Designing a nanobody against a DUF4258 domain-containing protein

Our target is a DUF4258 domain-containing protein from Oribacterium, possibly one domain of it: MDLTDIIGFSDSDRILISQHAKNRMFERSINLEDILSCLAECDIIAKYEDDKPFPSCLVLGKDKHGKAIHIVISKNEGYIYLITAYYPNDEIWKEGYRERR

Our starting binder is a nanobody: QVQLVESGGGLVQAGDSLRLACAASGIPFSKLIIGWFRQAPGKEREYIARIGSDGGSTYYADSVKGRYTISRDNAKNTAYLQMNSLKPEDTANYYCAAIILVRTGGFWLLKRYWGQGTQVTVSS

Computed backbone of the complex, before any changes:
Amino acid sequence: MDLTDIIGFSDSDRILISQHAKNRMFERSINLEDILSCLAECDIIAKYEDDKPFPSCLVLGKDKHGKAIHIVISKNEGYIYLITAYYPNDEIWKEGYRERR
Amino acid sequence: QVQLVESGGGLVQAGDSLRLACAASGIPFSKLIIGWFRQAPGKEREYIARIGSDGGSTYYADSVKGRYTISRDNAKNTAYLQMNSLKPEDTANYYCAAIILVRTGGFWLLKRYWGQGTQVTVSS
């Protein structure tokens, strides 16, 4: 999975969001514009190749207001699934939100 | 059925301003997230700007930040890209795109619609 697979306004209509993931976005006050902002200019900071049912990765970018945000995505059968999105907790993540403490 | 039509492109001099328009039909404009992309000859398409459905949230790529302003007028079903301080490296075919979530099979699909593009050429 590379960054060209995850750019929100890319050539592919291949990004899917489950109702479960949408509910988590609502709980965390994350809307589609925040997801699109992050995916337009982000870095892959972790890959979870052994995740079940499918491999996933963690990306770091900025929400619509410039605040750091994490998104977990997976790729399956040519689609990118939004697994979850959250604002990183300073107690868990080092400054810059790229590495765990 | 959904159509996006760009207009306002042309040939300008470096330092000039230009305003592009993207008119939408066949879908409620107020529900769309509108983005602008550009593609220079021999290069990949670049995502440069976005405006949210309520007009409140915007995104700009670093390459255009501070020079370009995206806006929308929902009464006219039209989004605009104001381009100031144009440089020869801004020469490209400019595309608007619209995105909306649609329900499909228990999921929400990020559905995307493209315009046909409008050419902007900036001479030095």
């Amino acid at each position: 999975m590379d960054l060209t697979d995850i750019i929100g306004f890319s050539d592919s209509d291949r990004i899917l969001i489950s109702q479960h993931a949408k509910n988590r976005m609502f709980e965390r006050s994350i809307n589609l514009e925040d997801i699109l902002s992050c995916l337009a200019e982000c870095d892959i900071i972790a890959k979870y190749e052994d995740d079940k049912p499918f491999p996933s990765c963690l990306v770091l970018g900025k929400d619509k207001h410039g605040k750091a945000i994490h998104i977990v995505i997976s790729k399956n059968e040519g689609y990118i699934y939004l697994i979850t999105a959250y604002y990183p907790n300073d107690e868990i993540w080092k400054e810059g939100y790229r590495e765990r403490r | 059925q959904v159509q996006l039509v760009e207009s306002g492109g042309g040939l300008v001099q470096a330092g000039d301003s230009l305003r592009l328009a993207c008119a939408a039909s066949g879908i409620p404009f107020s529900k769309l997230i509108i983005g602008w992309f550009r593609q220079a000859p021999g290069k990949e398409r670049e995502y440069i700007a976005r405006i949210g459905s309520d007009g409140g949230s915007t995104y700009y790529a670093d390459s255009v930040k501070g020079r370009y302003t995206i806006s929308r007028d929902n009464a006219k079903n039209t989004a605009y890209l104001q381009m100031n301080s144009l440089k020869p490296e801004d020469t490209a075919n400019y595309y608007c795109a619209a995105i909306i979530l649609v329900r499909t099979g228990g999921f929400w699909l990020l559905k995307r619609y493209w315009g046909q593009g409008t050419q902007v050429t900036v001479s030095s």

Residues are numbered sequentially along each chain, rather than by an antibody scheme. Every structure and outcome here is a computed prediction, and real binding may differ.

The site has a strand, running from target I15 to S18, beside a helical surface bearing L32, E33 and L36. The binder's CDR3 lies along that strand, with backbone hydrogen bonds from W108 to target I17 and from L110 to target I15. Just beyond them, binder K111 and R112 reach an acidic stretch around target D11 and D13. CDR1 and CDR2 cover the helix, and the framework leans on target F9. We compare each design with the best so far, which we call the baseline.

Design 1. With K111N installed, the nanobody is predicted to be an inferior binder. In the baseline, this CDR3 lysine forms a salt bridge with target D13. Asparagine is shorter and uncharged, and the mutant cannot be placed on the target with confidence. The charge pair probably helps secure this end of the loop, so we keep the lysine.

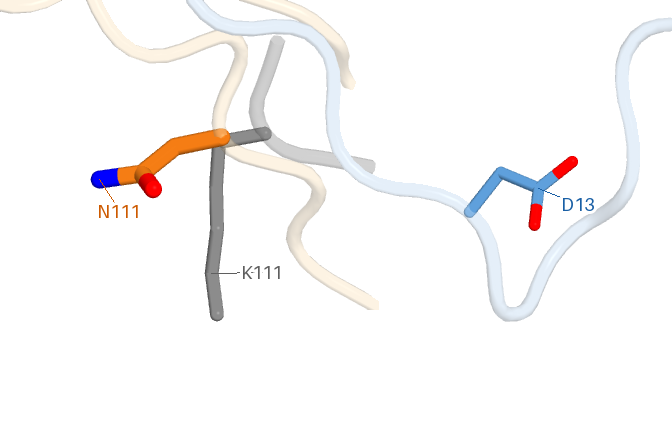
Binder mutation K111N beside target D13, with the old side chain gray, the new one orange and the target blue. Here and below, any dashes link polar atoms that lie close in one sampled model; the description keeps to bonds found in a majority of the models.

Design 2. Following R103T/G106N, the complex shows impaired binding in the prediction. Both original CDR3 residues only graze target Q19, and the mutant has no reliable pose, so contacts explain little. Losing a positive charge or glycine's backbone freedom could matter, but we cannot separate the two. Neither mutation is kept.

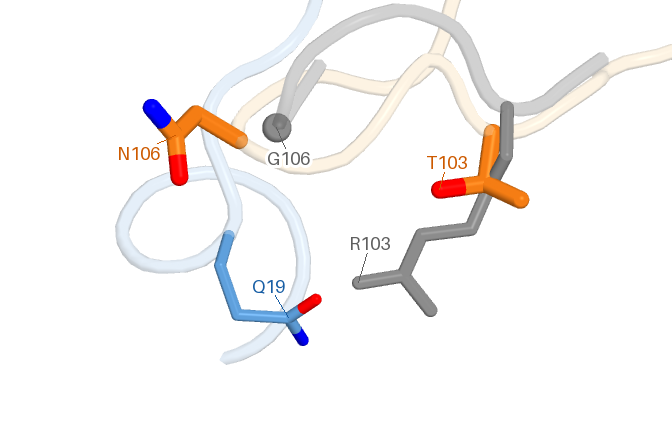
Binder mutations R103T/G106N, shown with target Q19.

Design 3. Taken on its own, R50N appears to disfavor binding in the model. This CDR2 arginine rests against target F9 and L36, a reminder that its long side chain offers packing surface as well as charge. Asparagine probably cannot reach as far, although the mutant's placement is too uncertain to tell. The starting sequence remains our baseline.

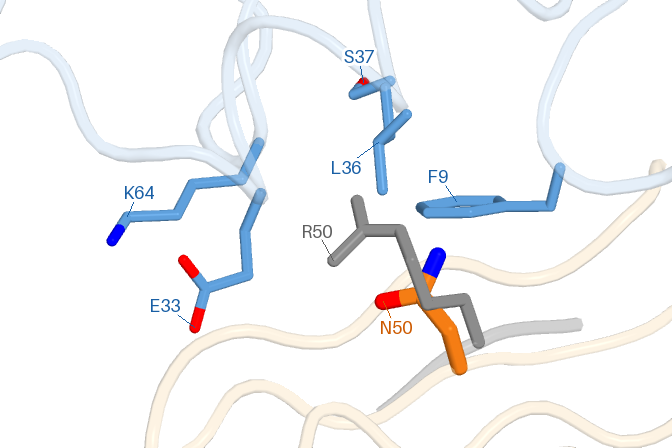
Binder mutation R50N among target F9, E33, L36, S37 and K64.

Design 4. With G106P/L110I installed, we expect a superior binder. At CDR3 position 110, isoleucine keeps leucine's backbone hydrogen bond to target I15 and its packing against I15 and L36, and adds target I17 and L32. Its branched shape may better fit the hydrophobic surface between strand and helix. Binder P106 only brushes target S18 and Q19, though it might stiffen the loop. This comparison cannot divide the credit, and both mutations enter the baseline.

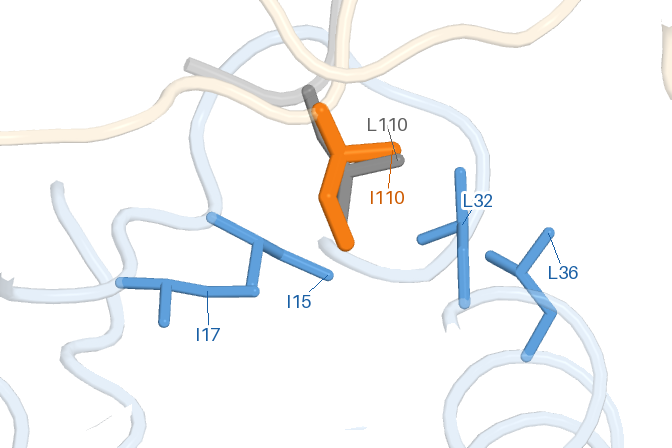
Binder mutation L110I with target I15, I17, L32 and L36.

Design 5. Following I99T, the complex shows improved predicted binding. At the base of CDR3, both side chains touch target L36, but threonine is smaller and more polar. The contact changes lie elsewhere. Binder S57 takes over from S53 in hydrogen bonding to target E33. Binder R112 gains a salt bridge with target D11, giving up its packing there and a hydrogen bond to the backbone of target S10. The smaller residue may let the interface settle differently, and we carry it forward.

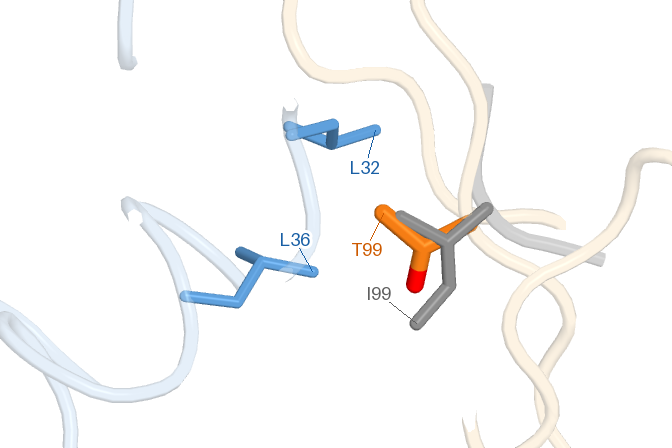
Binder mutation I99T beside target L32 and L36.

Design 6. Taken together, T99L/W108M appear to disfavor binding strongly in the model. In the baseline, binder T99 touches target L36, while W108 pairs with the backbone of target I17, hydrogen bonds to Q19 and lies against K22. No dependable complex emerges for the mutant. Methionine lacks tryptophan's broad ring, and leucine may crowd position 99, so either could be responsible. We discard both.

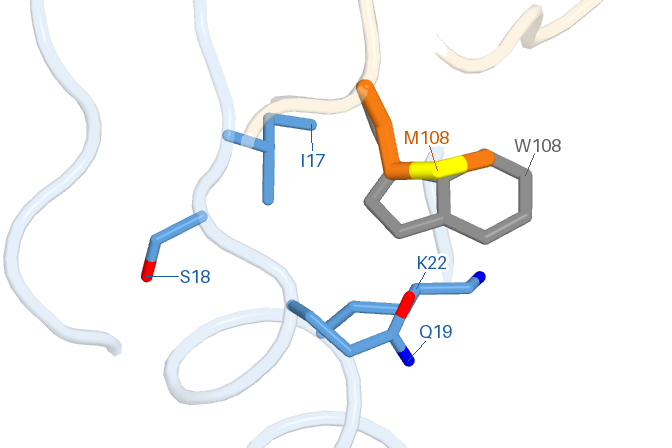
Binder mutation W108M with target I17, S18, Q19 and K22.

Design 7. With G52R/D54Y installed in CDR2, the binder is predicted to be far inferior. Its G52 sits at the edge of target E33, and its D54 is close enough to that glutamate to repel it. Tyrosine removes the like charge but finds no steady partner, while arginine lies against target N31. Despite some new packing nearby, binder I33 and T99 lose target L36, and binder S57 loses its hydrogen bond to target E33. Added bulk may be shifting the binder on the helix. The baseline stands.

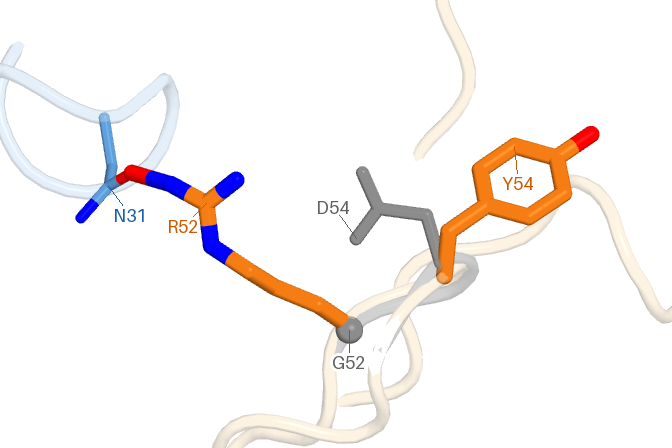
Binder mutations G52R/D54Y near target N31, with the old binder laid onto the new pose.

Design 8. Following D54F/I100L, predicted binding is essentially unchanged. Phenylalanine also removes the negative charge near target E33 without making a lasting contact, and CDR3 position 100 just skims target L32 with either side chain. Unless the two effects cancel, that repulsion costs little. Tolerance of an aromatic residue at binder position 54 also casts suspicion on G52R in the previous design. We adopt neither mutation.

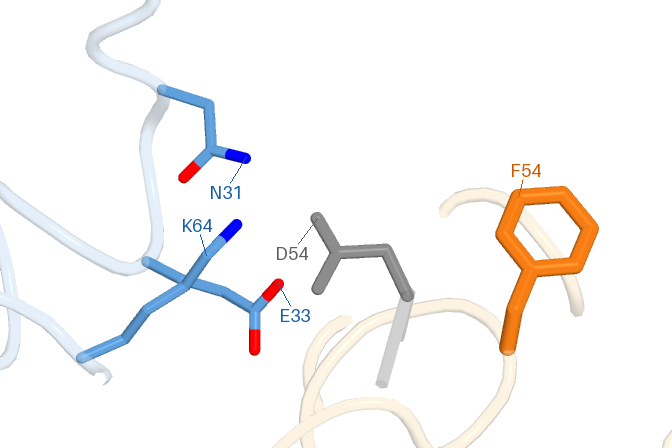
Binder mutation D54F with target N31, E33 and K64.

Design 9. As a pair, S53T/T99E appear to disfavor modelled binding. The backbone of binder T53 gains a hydrogen bond to target E33, and binder E99 still touches target L36, but the salt bridge from binder R112 to target D11 disappears. Holding a carboxylate against a leucine is a plausible cost, although this pair does not isolate it. We stay with the baseline.

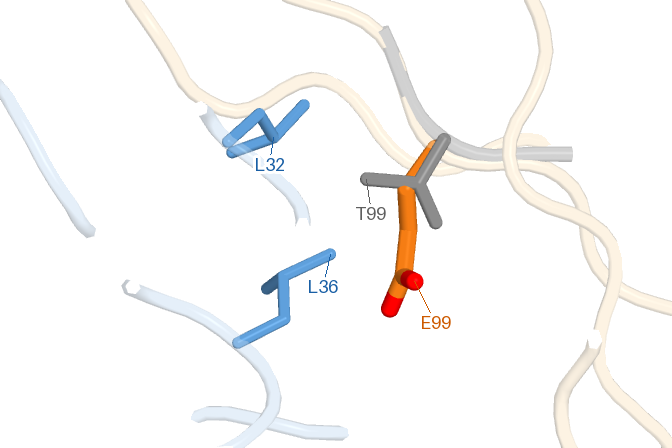
Binder mutation T99E beside target L32 and L36.

Design 10. With the reversion I110L installed, we expect a far inferior binder. Leucine preserves the backbone hydrogen bond to target I15 and packs against I15, L32 and L36, but loses target I17. Hydrogen bonding to target E33 also shifts from binder S57 back to S53. This single mutation shows that isoleucine matters in the current baseline, probably through its fit against the strand. Even isomers need not be interchangeable, and I110 stays.

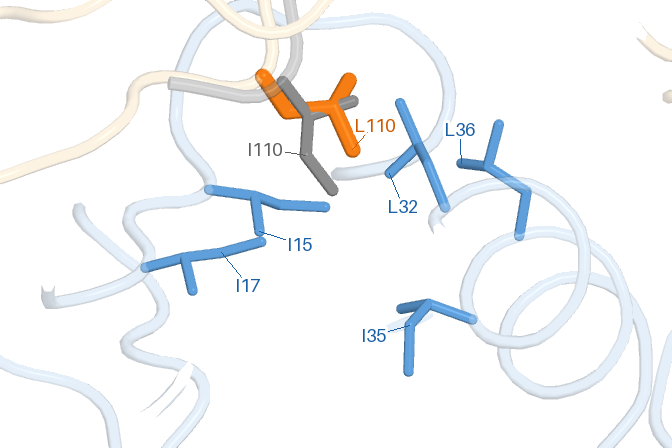
Binder mutation I110L with target I15, I17, L32, I35 and L36.

Design 11. Following W108L/L109T, the complex shows greatly impaired binding in the prediction. These mutations replace the tryptophan that meets target I17, Q19 and K22, and the leucine that rests on target D13 and L16. The mutant has no trustworthy pose. Backbone pairing remains chemically possible, so the result suggests that this stretch of CDR3 also needs its side chains to hold it in place. Both original residues remain.

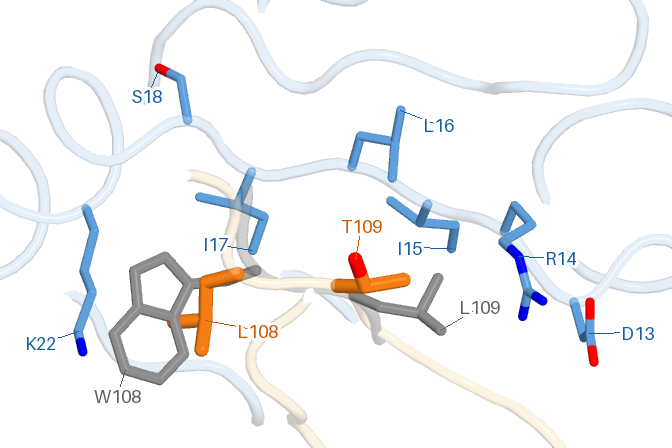
Binder mutations W108L/L109T along target D13 to S18, with target K22.

Design 12. Taken together, F107Q/W108Q appear to disfavor predicted binding strongly. Binder F107 normally spreads across target L16, I17, S18 and Y81, next to W108 on target K22. Glutamine can form hydrogen bonds but offers no flat hydrophobic face, and the binder's position again becomes uncertain. Each replacement of W108 has fared badly, though always alongside another mutation. We retain both rings.

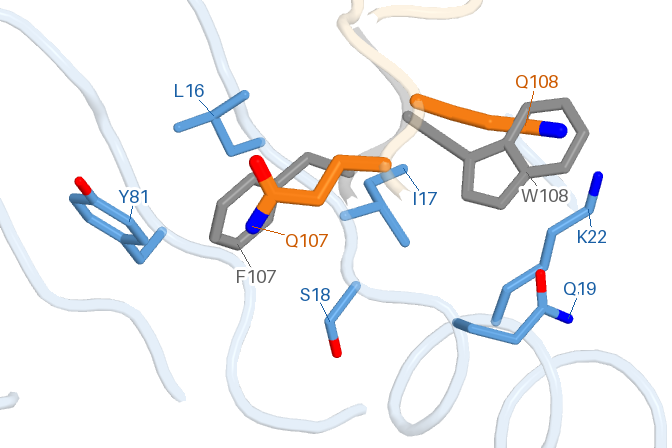
Binder mutations F107Q/W108Q with target L16 to Q19, K22 and Y81.

Design 13. With S53T/S57T installed, the nanobody is predicted to be a superior binder. Each CDR2 serine gains a methyl group and keeps its hydroxyl. Binder T57 preserves the hydrogen bond to target E33 and adds packing against target K64, while position 53 still only grazes that glutamate. The contacts point toward T57, but it is never tested alone. Both threonines join the baseline.

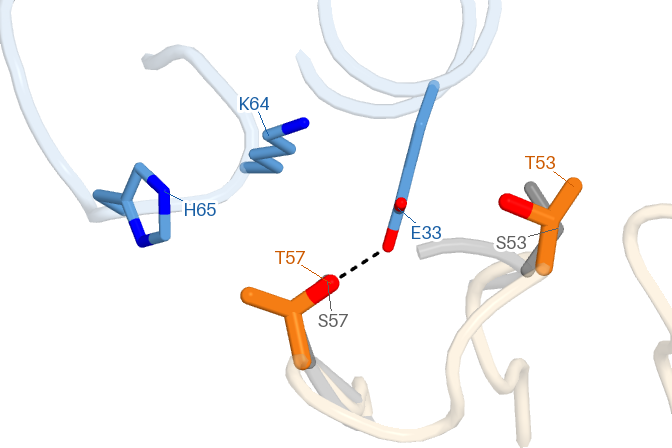
Binder mutations S53T/S57T with target E33, K64 and H65.

Design 14. Following I100G/R103P, computed binding is impaired. In CDR3, position 100 remains in marginal contact with target L32, and proline loses arginine's faint contact with target Q19. Elsewhere, binder I110 takes up target L36 as binder I33 loses it, R50 leaves target S37, and T57 loses its hydrogen bond to target E33. Glycine and proline both alter backbone preferences, so a change in loop shape may be spreading across the interface. Neither is kept.

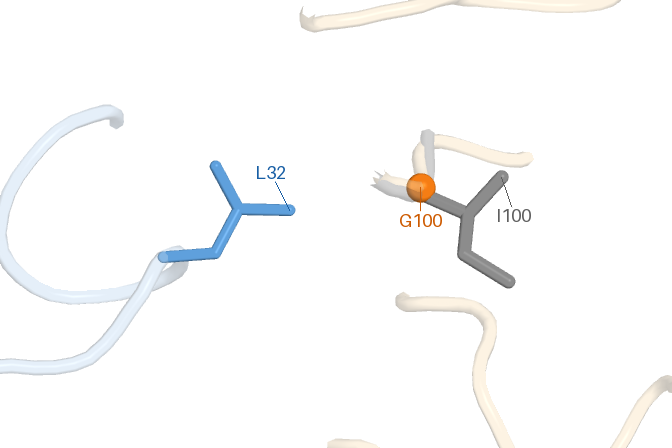
Binder mutation I100G beside target L32.

Design 15. In combination, I100G/P106D appear to disfavor binding in the model. Their light contacts, with target L32 and with target S18 and Q19 respectively, persist. Binder R50 gains a salt bridge to target E33 but leaves S37, and target L36 again passes from binder I33 to I110. The shifts shared with the previous design suggest that a side chain at position 100 supports the loop, although the accompanying mutations may contribute. The baseline holds.

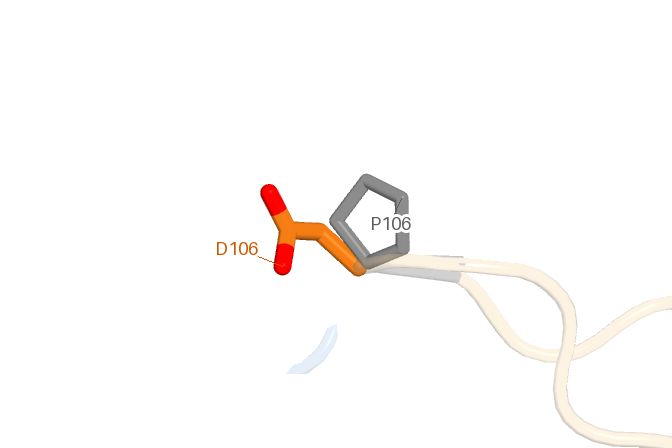
Binder mutation P106D, with no target residue close enough to be drawn.

Design 16. With I34M installed, we expect an equivalent binder. Neither side chain at this CDR1 position makes steady contact with the target, even though the neighboring binder residue I33 sits on the helix. Exchanging one hydrophobic residue for another seems harmless here, and we leave I34 in place.

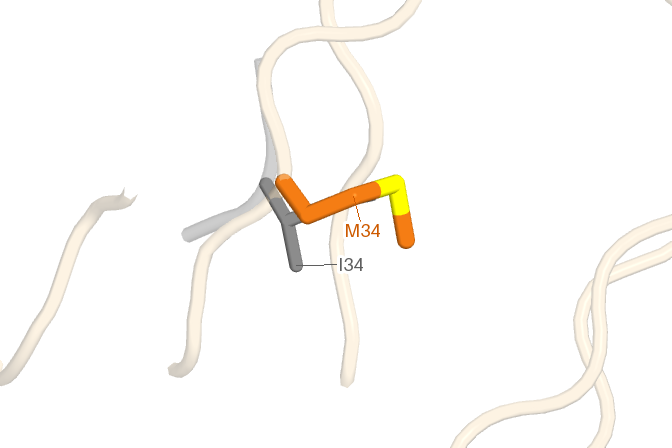
Binder mutation I34M, with no target residue near enough to show.

Design 17. Following G52K, the complex shows severely impaired predicted binding. Where glycine skims target E33, lysine merely brushes target N31 and forms no salt bridge. Binder I33 loses its packing against target L32, E33 and L36. Binder Y47 and R50 now meet target E33, with R50 also near the like charge of target K64. Together with the arginine design, this suggests that a long, positive side chain at position 52 displaces the binder. We keep glycine.

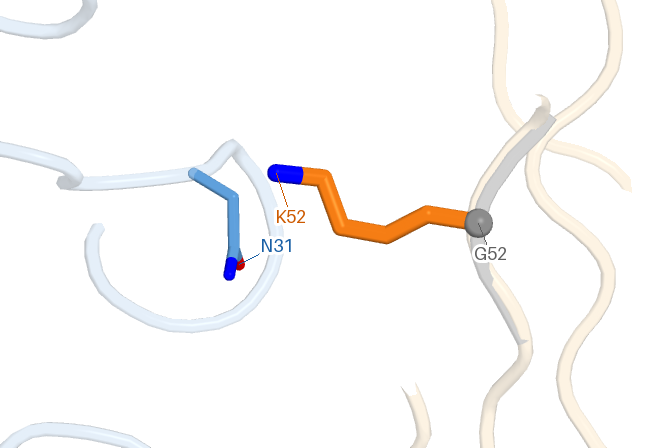
Binder mutation G52K near target N31, with the old binder laid onto the new pose.

Design 18. Taken on its own, F107I appears to disfavor modelled binding strongly. This CDR3 phenylalanine covers target L16, I17, S18 and Y81, whereas isoleucine reaches only L16. A new hydrogen bond from the backbone of binder G52 to target E33 does not compensate. The position seems to need the ring's breadth as well as its hydrophobicity, so F107 stays.

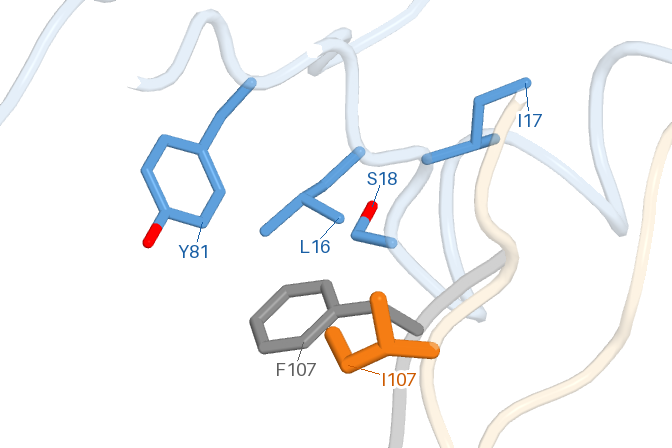
Binder mutation F107I with target L16, I17, S18 and Y81.

The best overall is design 13, which carries S53T/S57T/I99T/G106P/L110I and is predicted to bind far better than the starting nanobody.

Here is its sequence: QVQLVESGGGLVQAGDSLRLACAASGIPFSKLIIGWFRQAPGKEREYIARIGTDGGTTYYADSVKGRYTISRDNAKNTAYLQMNSLKPEDTANYYCAATILVRTGPFWLIKRYWGQGTQVTVSS

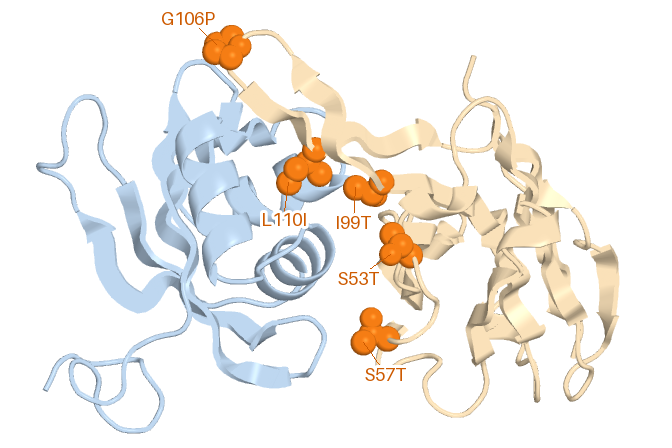
The whole final complex, with the target pale blue, the binder pale orange and the side chains that differ from the start as orange spheres.

So what does this target want from a binder? The predictions favor a CDR3 that pairs its backbone with target I15 and I17 and supports that pairing with well-fitted side chains. The clearest preferences are phenylalanine at binder position 107 and isoleucine at 110. Tryptophan at 108 and leucine at 109 also look valuable, though the evidence comes from paired mutations. Positive side chains at 111 and 112 complement target D13 and D11.

Along the helix, the predictions favor hydrophobic packing from binder I33 and L101, a small threonine at 99 against target L36, and the long arginine at 50. They also favor the threonine pair at binder positions 53 and 57, with T57 touching both target E33 and K64.

They argue against long, positive side chains at binder position 52, against removing the charge at 111, and against giving up the CDR3 aromatic rings. Less certainly, they disfavor glutamate at 99 and glycine at 100.